The target is a phage metallopeptidase domain-containing protein.

Target sequence: MDVDILGAKYTIVKDCTKDKEPLLAKFDGFMDDTVNKIVIAKMEHSDESLKDLNFYEKQVLRHEVIHAFLSESGLKSNSDWARNEEMVDYFAIQFPKMLKVFMKLDAL

Starting nanobody binder, numbered sequentially along its chain: DVQLQESGGGLVQAGGSLRLSCAASGSSISNLRLGWWRQAPGKEREFVARIEPGRKTRLADSVKGRFTISIDSAENTLALQMNRLKPEDTAVYYCFAYNGTEYWGQGTQVTVSS

In silico complex, binder last:
Amino acid sequence: MDVDILGAKYTIVKDCTKDKEPLLAKFDGFMDDTVNKIVIAKMEHSDESLKDLNFYEKQVLRHEVIHAFLSESGLKSNSDWARNEEMVDYFAIQFPKMLKVFMKLDAL
Amino acid sequence: DVQLQESGGGLVQAGGSLRLSCAASGSSISNLRLGWWRQAPGKEREFVARIEPGRKTRLADSVKGRFTISIDSAENTLALQMNRLKPEDTAVYYCFAYNGTEYWGQGTQVTVSS
Repeated sequence: MDVDILGAKYTIVKDCTKDKEPLLAKFDGFMDDTVNKIVIAKMEHSDESLKDLNFYEKQVLRHEVIHAFLSESGLKSNSDWARNEEMVDYFAIQFPKMLKVFMKLDAL
Repeated sequence: DVQLQESGGGLVQAGGSLRLSCAASGSSISNLRLGWWRQAPGKEREFVARIEPGRKTRLADSVKGRFTISIDSAENTLALQMNRLKPEDTAVYYCFAYNGTEYWGQGTQVTVSS
């Protein structure tokens, strides 16, 4: 699936295994701005509900998409702030709630 | 450039505990994706634990319930608490960090005697 991120085409690969993408041995997902690719691991945690895995998968996807936005904006190469994992994680967690508020206030 | 230094390894009896620490320099730990890996003699390096988005922790099946990974942002350190150690846990333990480039510590030896 392809998406546009600030004028750059990114390929999104979901349900990926570490055999196909070795970096998934280290992460549940990653963004690679050298080839404009976002990869999300197949979620295989047997002790978690399907609802919890789906919720988590979406959070991981938002996390990597936010990295892509920061990279394509030029901020990643010019600012330590734009590489901050805690900041990215905050927005990945909170964005759906923020979106709901923006919609209610007609601020989109 | 990011530098990682492990400490806290040593010799311990089976059933004992150790706490490993990894000090990061050259970057705030909040800019890094972090984990622990280990390598036993004659084996490939294997995953132990990592921090994922939402502060979700991932642990290898072999260490679940025994090991805990944590971050101390004030000290700029990553920790691995290892409880109920077994001889099979004997390995060199490596701190791992990532910010687009992979960084590895030099490793700390953990030896668990029966």

All structures and binding outcomes here are computed predictions, so experiments might show something different.

## Variant 1: positions 53 and 56

Assume Pro53Phe and Lys56Leu are introduced into the binder's CDR2 loop. Does binding drop?

Prediction: Yes, it is predicted to drop relative to the starting design, which remains the reference, the best design so far. There, Pro53 rests against target His63, while Lys56 forms a salt bridge with target Glu48 and lies against target Tyr56. The variant cannot be placed reliably on the target, and neither replacement can be blamed alone.

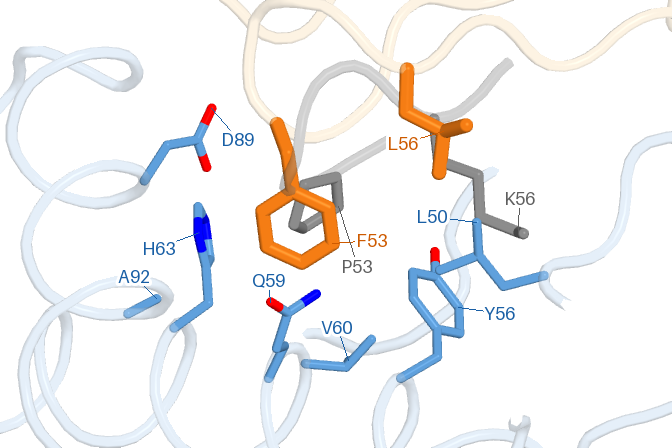
Pro53Phe and Lys56Leu near target Tyr56 and His63, with old side chains gray, new ones orange and target residues blue. Each close-up shows one of several predicted models, with close polar atoms joined by dashes; the discussion ignores those that don't recur across predictions.

## Variant 2: positions 31 and 53

With Asn31Ser in CDR1 and Pro53Leu in CDR2, is binding stronger or weaker?

Prediction: Weaker, as modelled. Binder Asn31 hydrogen bonds to the backbone of target Asn84, whereas serine only grazes that area. Leucine reaches beyond target His63 to Gln59, Val60 and Asp89. Elsewhere, the binder gains some polar contacts, but its Arg50 and Glu52 lose hydrogen bonds to the target backbone at Lys26 and Asp28. The gains may not repay these losses.

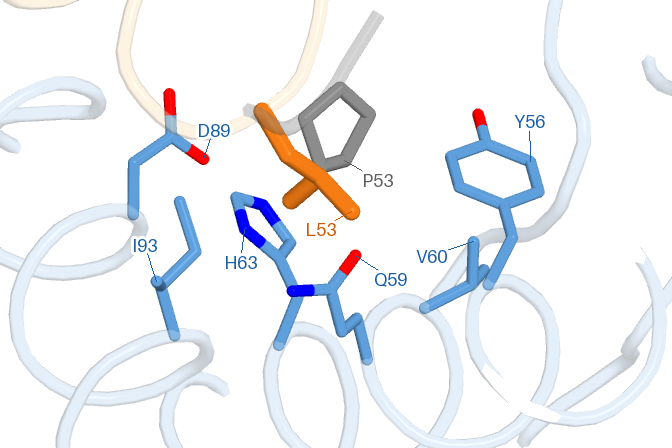
Pro53Leu beside target Gln59, Val60, His63 and Asp89.

## Variant 3: position 50

How does Arg50Ile, in CDR2, alter the interaction between binder and target?

Prediction: The computed interaction is greatly diminished. Binder Arg50 hydrogen bonds to the backbone of target Ala25 and Lys26, lies along Lys26 and Phe27, and pairs with the negative charge of Asp28. Isoleucine is shorter, uncharged and has no side-chain hydrogen bond donor, which probably explains why no dependable binding arrangement emerges.

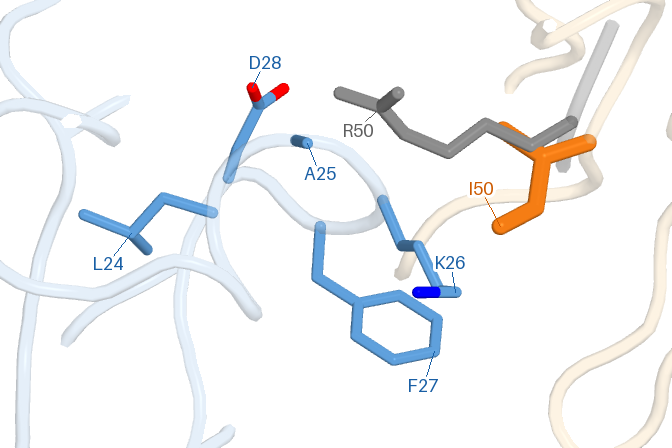
Arg50Ile beside the target stretch from Leu24 to Asp28.

## Variant 4: positions 30 and 33

If we make Ser30Tyr and Arg33Phe in CDR1, do we lose affinity?

Prediction: Yes, predicted affinity falls sharply. Binder Ser30 hydrogen bonds to target Asn84 and, backbone to backbone, to Glu85 and Glu86. Binder Arg33 forms a salt bridge with target Glu64 and bonds to the Gly29 backbone. Phenylalanine cannot supply those polar links, and tyrosine may crowd the close backbone approach, but the new complex is too uncertain to show either effect.

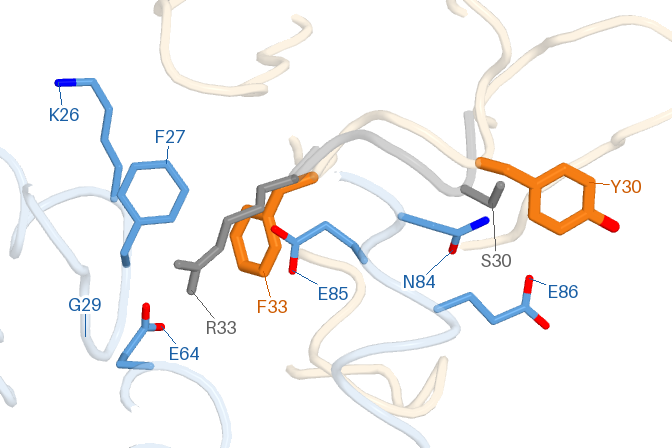
Ser30Tyr and Arg33Phe with target Gly29, Glu64 and Asn84 to Glu86.

## Variant 5: positions 50 and 52

Suppose CDR2 carries Arg50Gly and Glu52Gly. Does binding drop?

Prediction: Yes, it is predicted to drop steeply. Like Arg50, binder Glu52 lies against target Phe27, and it hydrogen bonds to the backbone of target Asp28 despite their like charges. Glycines remove both side chains and may loosen the loop. The binder finds no settled position, so any relief from repulsion seems outweighed.

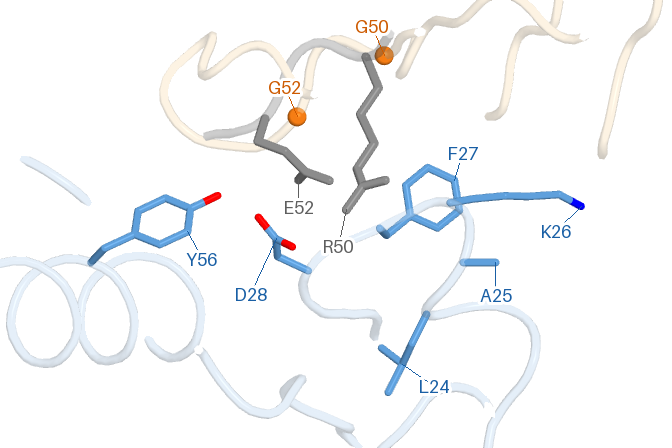
Arg50Gly and Glu52Gly near target Lys26, Phe27 and Asp28.

## Variant 6: position 52

Which word fits binding with Glu52Trp: stronger or weaker?

Prediction: Much weaker, by computation. This replacement removes the negative charge near target Asp28 while keeping binder Arg50, yet gives no trustworthy complex. Glutamate's backbone hydrogen bond and fit against target Phe27 may be worth more than the repulsion costs, or tryptophan may simply be too large.

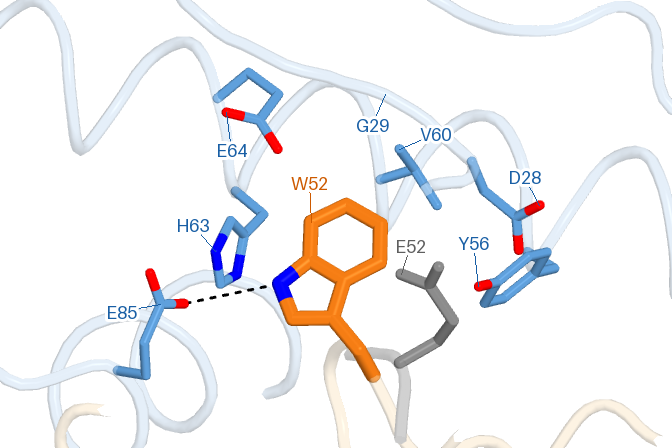
Glu52Trp among target Asp28, Tyr56, His63 and Glu64.

## Variant 7: positions 58 and 98

What do Arg58Thr in CDR2 and Tyr98Met in CDR3 do to the interaction?

Prediction: The modelled interaction is greatly diminished. Binder Arg58 forms salt bridges with target Asp28 and Glu48 and a hydrogen bond with His45, while binder Tyr98 leans on target Phe27. The new contacts cannot be read with confidence. Threonine lacks arginine's reach and charge, methionine lacks an aromatic ring, and either loss could matter.

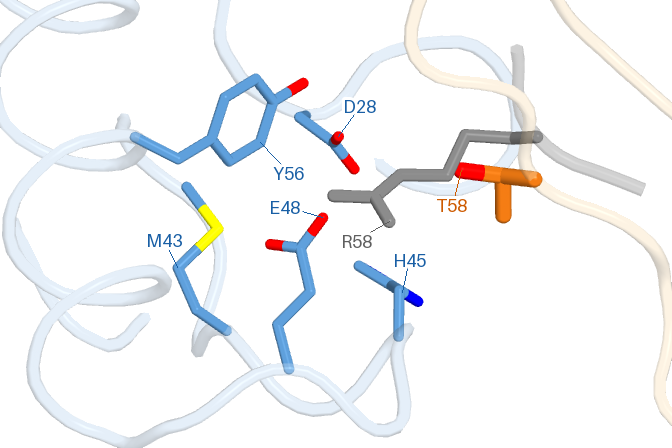
Arg58Thr near target Asp28, His45 and Glu48.

## Variant 8: positions 50 and 58

If we make Arg50Gln and Arg58Ser, do we lose affinity?

Prediction: Yes, expected affinity falls a long way. In the reference, both binder arginines pair with target Asp28. Glutamine and serine can form hydrogen bonds, but they are shorter and neutral, and no clear binding mode results. Polarity alone appears to be a poor substitute for positive charge at this acidic patch.

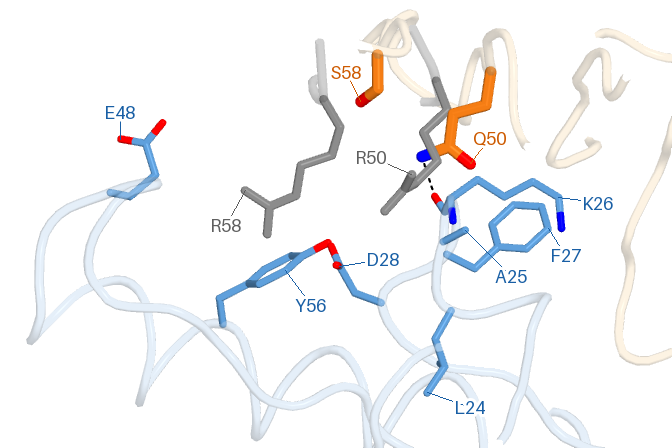
Arg50Gln and Arg58Ser with target Phe27, Asp28 and Glu48.

## Variant 9: position 98

Assume Tyr98Glu is introduced by itself. Does binding drop?

Prediction: Yes, a large drop is predicted. The binder trades a ring lying against target Phe27 for a carboxylate, and its placement becomes uncertain. Burying a charge beside a nonpolar ring is generally costly, so this position plausibly depends on tyrosine's broad aromatic surface.

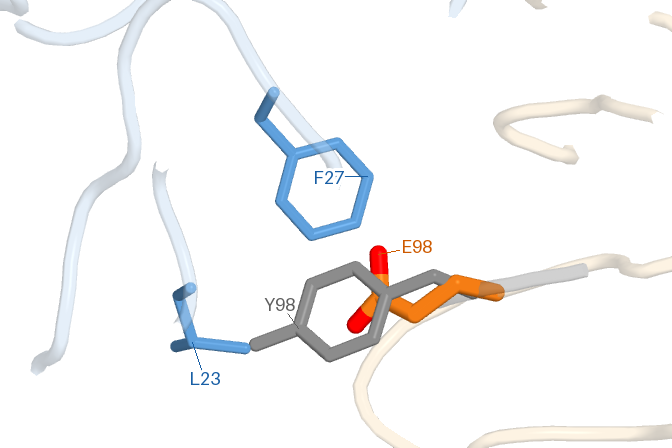
Tyr98Glu beside target Leu23 and Phe27.

## Variant 10: positions 31 and 56

With Asn31Ser and Lys56Ile together, is binding stronger or weaker?

Prediction: Stronger, as modelled, and both replacements enter the new reference. Binder Ser31 gives up asparagine's hydrogen bond to target Asn84, instead nestling against it and bonding backbone to backbone with target Glu85. Binder Ser30 loses its bonds to those residues and gains one to target Glu86, while binder Trp104 loses contact with target Lys26.

Binder Ile56 gives up the salt bridge to target Glu48 but touches target Leu50 as well as Tyr56, a surface that may suit a branched hydrophobic side chain. Neither replacement is tested alone, so the credit belongs to the pair.

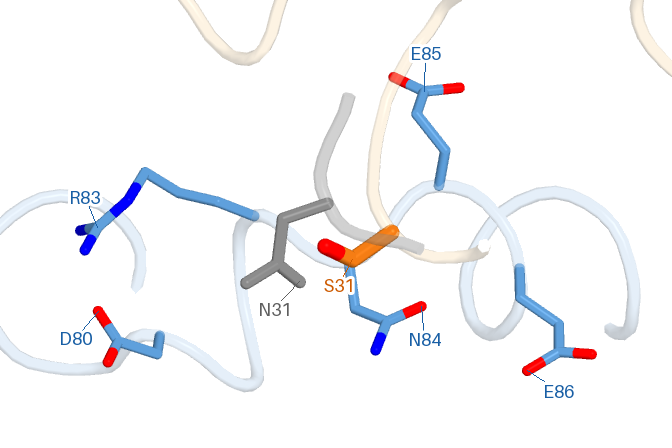
Asn31Ser beside target Asn84, Glu85 and Glu86.

## Variant 11: positions 54 and 57

How do Gly54Tyr and Thr57Arg, both in CDR2, alter the interaction?

Prediction: The computed interaction is severely diminished. The backbone of binder Gly54 hydrogen bonds to target Asp89, while binder Thr57 only brushes target Ser46. With the larger side chains, no reliable complex appears. The loop may need glycine's flexibility, or either newcomer may lack room.

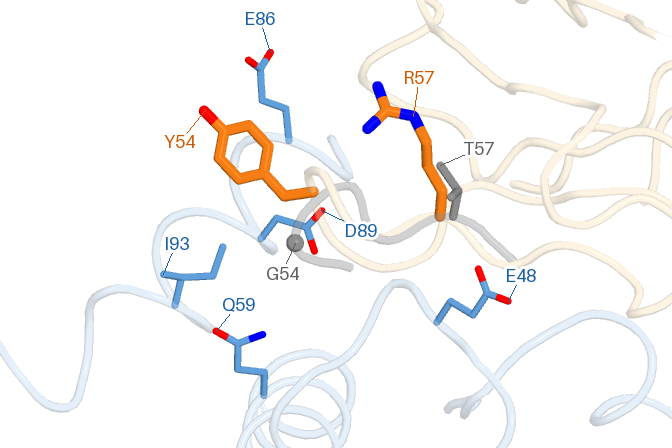
Gly54Tyr and Thr57Arg with target Glu48, Gln59 and Asp89.

## Variant 12: positions 52 and 56

If we make Glu52Met and Ile56Phe, do we lose affinity?

Prediction: Yes, predicted affinity falls heavily, and the bound arrangement is unresolved. Methionine is unlikely to reproduce glutamate's hydrogen bond to the backbone of target Asp28. Phenylalanine stays hydrophobic, but its rigid ring may not fit where isoleucine meets target Leu50 and Tyr56. These effects cannot be separated.

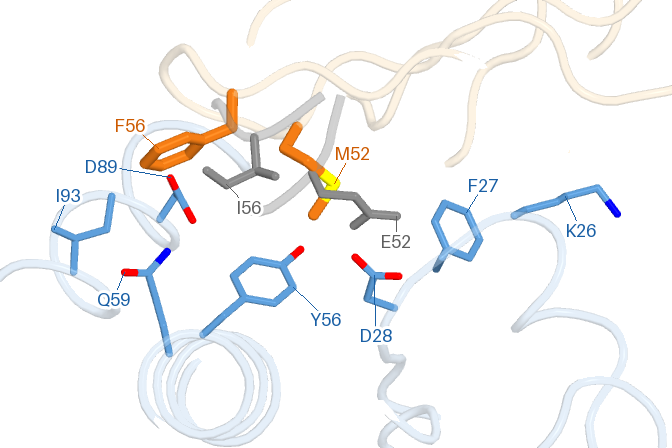
Glu52Met and Ile56Phe near target Phe27, Asp28 and Tyr56.

## Variant 13: position 53

Suppose Pro53His is introduced. Does binding drop?

Prediction: No, it is predicted to rise, and His53 joins the reference. Proline touches only target His63. Histidine keeps that contact and also fits against target Tyr56 and Asp89, hydrogen bonding to both. A compact polar ring seems to suit this partly aromatic, partly acidic site.

The gain comes despite losses elsewhere: binder Gly54 no longer bonds to target Asp89, and target Lys26 loses its backbone bond with binder Arg50 and its close packing with binder Glu102.

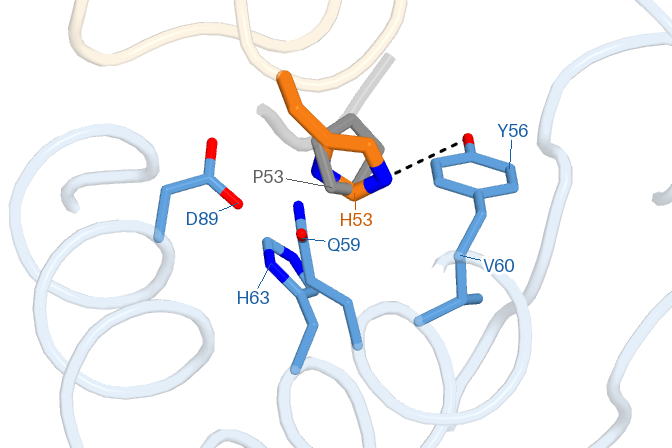
Pro53His among target Tyr56, His63 and Asp89.

## Variant 14: positions 30 and 50

Which describes binding with Ser30Val and Arg50Tyr: stronger or weaker?

Prediction: Far weaker, by computation, with no convincing placement. Valine lacks the hydroxyl that binder Ser30 offers target Glu86, and tyrosine cannot replace the salt bridge from binder Arg50 to target Asp28. The result agrees with Arg50Ile, although valine may contribute too.

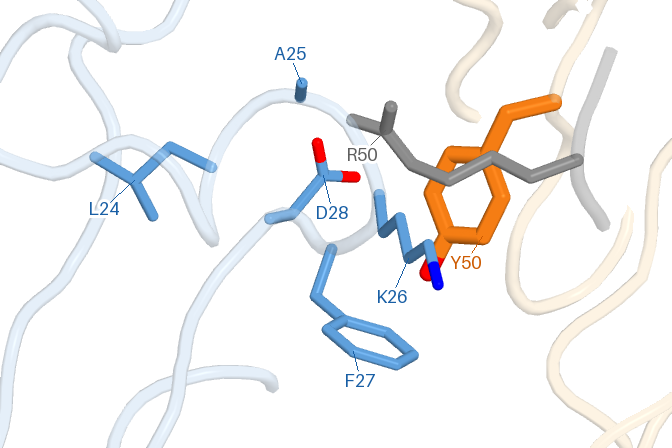
Arg50Tyr beside target Ala25, Lys26, Phe27 and Asp28.

## Variant 15: positions 50 and 52

What happens to the interaction with Arg50Phe and Glu52Tyr?

Prediction: The modelled interaction is greatly diminished. Both original binder residues touch target Phe27, so aromatic rings might look compatible. However, the originals also hydrogen bond to the target backbone, and arginine pairs with target Asp28. No well-defined complex emerges, suggesting that added rings cannot make up for that polar network.

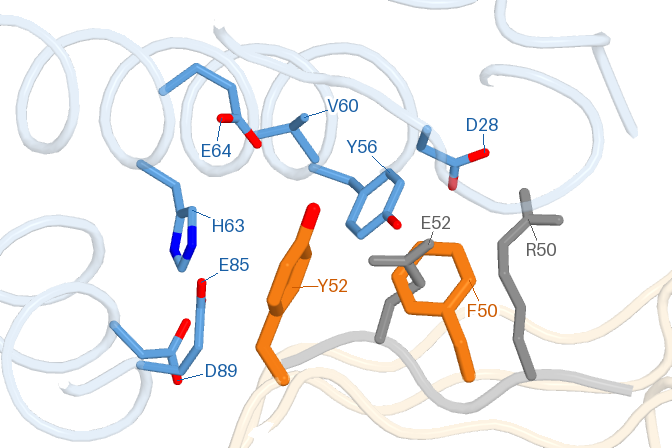
Arg50Phe and Glu52Tyr with target Asp28, Tyr56 and His63.

## Variant 16: position 53

If we make His53Tyr, do we lose affinity?

Prediction: Yes, expected affinity falls sharply. Tyrosine is also a ring that can hydrogen bond, but it is longer and places its polar group farther out. It may overrun the space that histidine fills among target Tyr56, His63 and Asp89, though the variant's structure is too doubtful to confirm this.

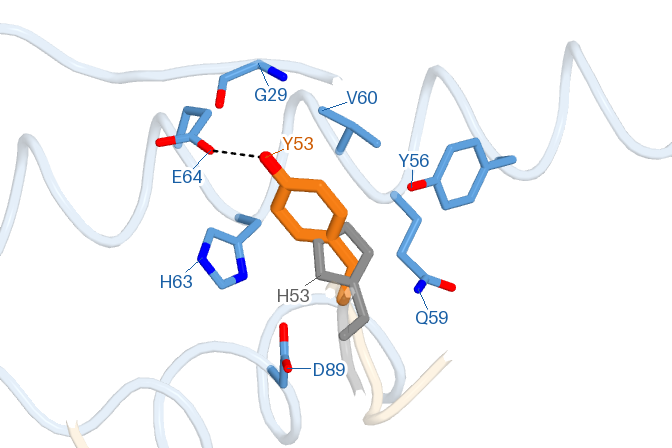
His53Tyr among target Tyr56, Val60, His63 and Asp89.

## Variant 17: position 31

Assume Ser31Lys is introduced. Does binding drop?

Prediction: No, it is predicted to stay about level, and the reference keeps serine. Lysine preserves the contact with target Asn84 and the backbone-to-backbone bond with Glu85. That bond needs no particular side chain, which may explain the tolerance. The added charge forms no salt bridge with the nearby target glutamates.

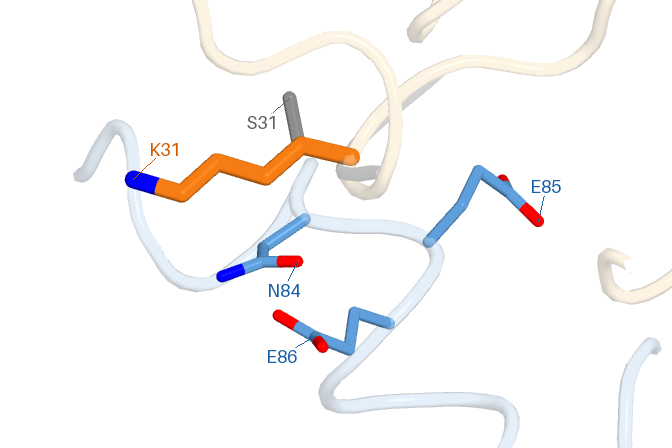
Ser31Lys beside target Asn84, Glu85 and Glu86.

## Variant 18: position 55

With Arg55His in CDR2, is binding stronger or weaker?

Prediction: Neither; modelled binding is about equal, and Arg55 stays. Neither side chain makes lasting contact with the target, which probably explains the indifference. Binder Arg33 gains a salt bridge with target Glu85, without evident benefit.

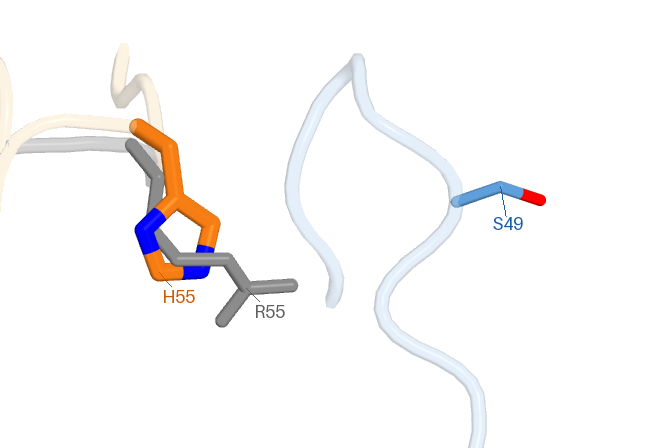
Arg55His with target Ser49.

## Variant 19: positions 30 and 31

How do Ser30Gln and Ser31Pro alter the interaction?

Prediction: The computed interaction is diminished. Binder Gln30 loses serine's hold on target Glu86. Binder Pro31 touches that glutamate, but the backbone bond to target Glu85 disappears, perhaps because proline lacks an amide hydrogen and constrains the loop. Binder Arg33, Tyr98 and Asn99 gain contacts with target Glu85, while binder His53 loses target Tyr56 and His63, suggesting that the disturbance spreads into CDR2.

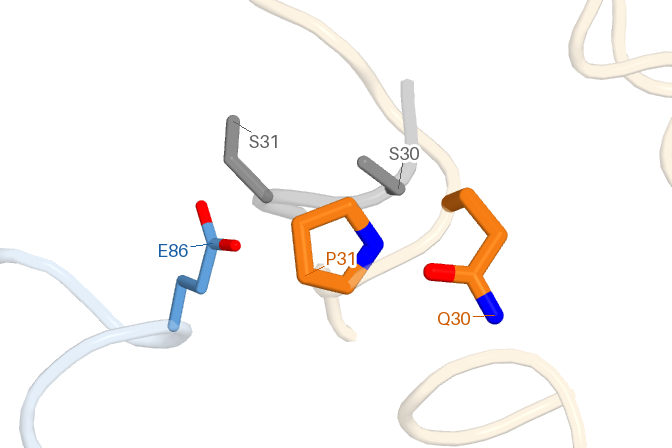
Ser30Gln and Ser31Pro near target Glu86, with the old binder superimposed on the new pose.

## What this target wants

The best design is variant 13, carrying Asn31Ser, Pro53His and Lys56Ile. It is predicted to bind far better than the starting design, with moderate confidence in its interface.

Final sequence: DVQLQESGGGLVQAGGSLRLSCAASGSSISSLRLGWWRQAPGKEREFVARIEHGRITRLADSVKGRFTISIDSAENTLALQMNRLKPEDTAVYYCFAYNGTEYWGQGTQVTVSS

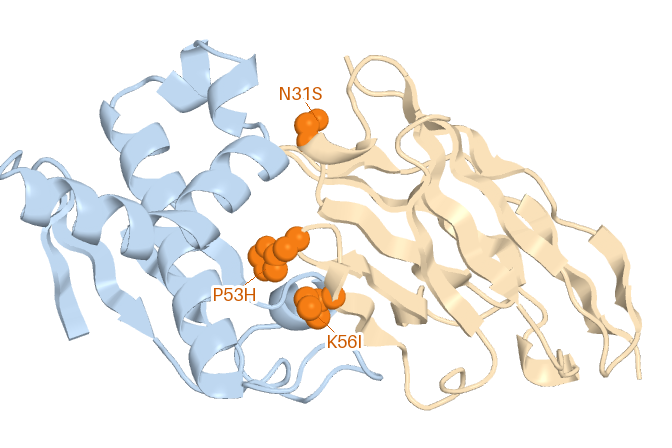
The whole final complex, with the target pale blue, the binder pale orange and side chains that differ from the start as orange spheres.

The predictions favor a binder that grips the target stretch from Ala25 to Asp28. On the binder, that means arginine at 50 for charge and backbone hydrogen bonding, glutamate at 52 despite the like charge nearby, and aromatic tyrosine at 98 against target Phe27. Binder Arg33 and Arg58 pair with target Glu64 and Asp28 and seem worth keeping, although each is replaced only alongside another residue.

They also favor a compact polar histidine at binder position 53, and branched hydrophobic Ile56 together with Ser31. Binder Ser30 and Ser31 hold CDR1 against the backbone of target Glu86 and Glu85. The binder tolerates lysine at 31 and histidine at 55.

The predictions argue against removing binder Arg50, placing tryptophan at 52 or tyrosine at 53, or putting a negative charge at 98. Paired replacements also warn, less specifically, against enlarging binder positions 30, 54 and 57 or introducing proline at 31.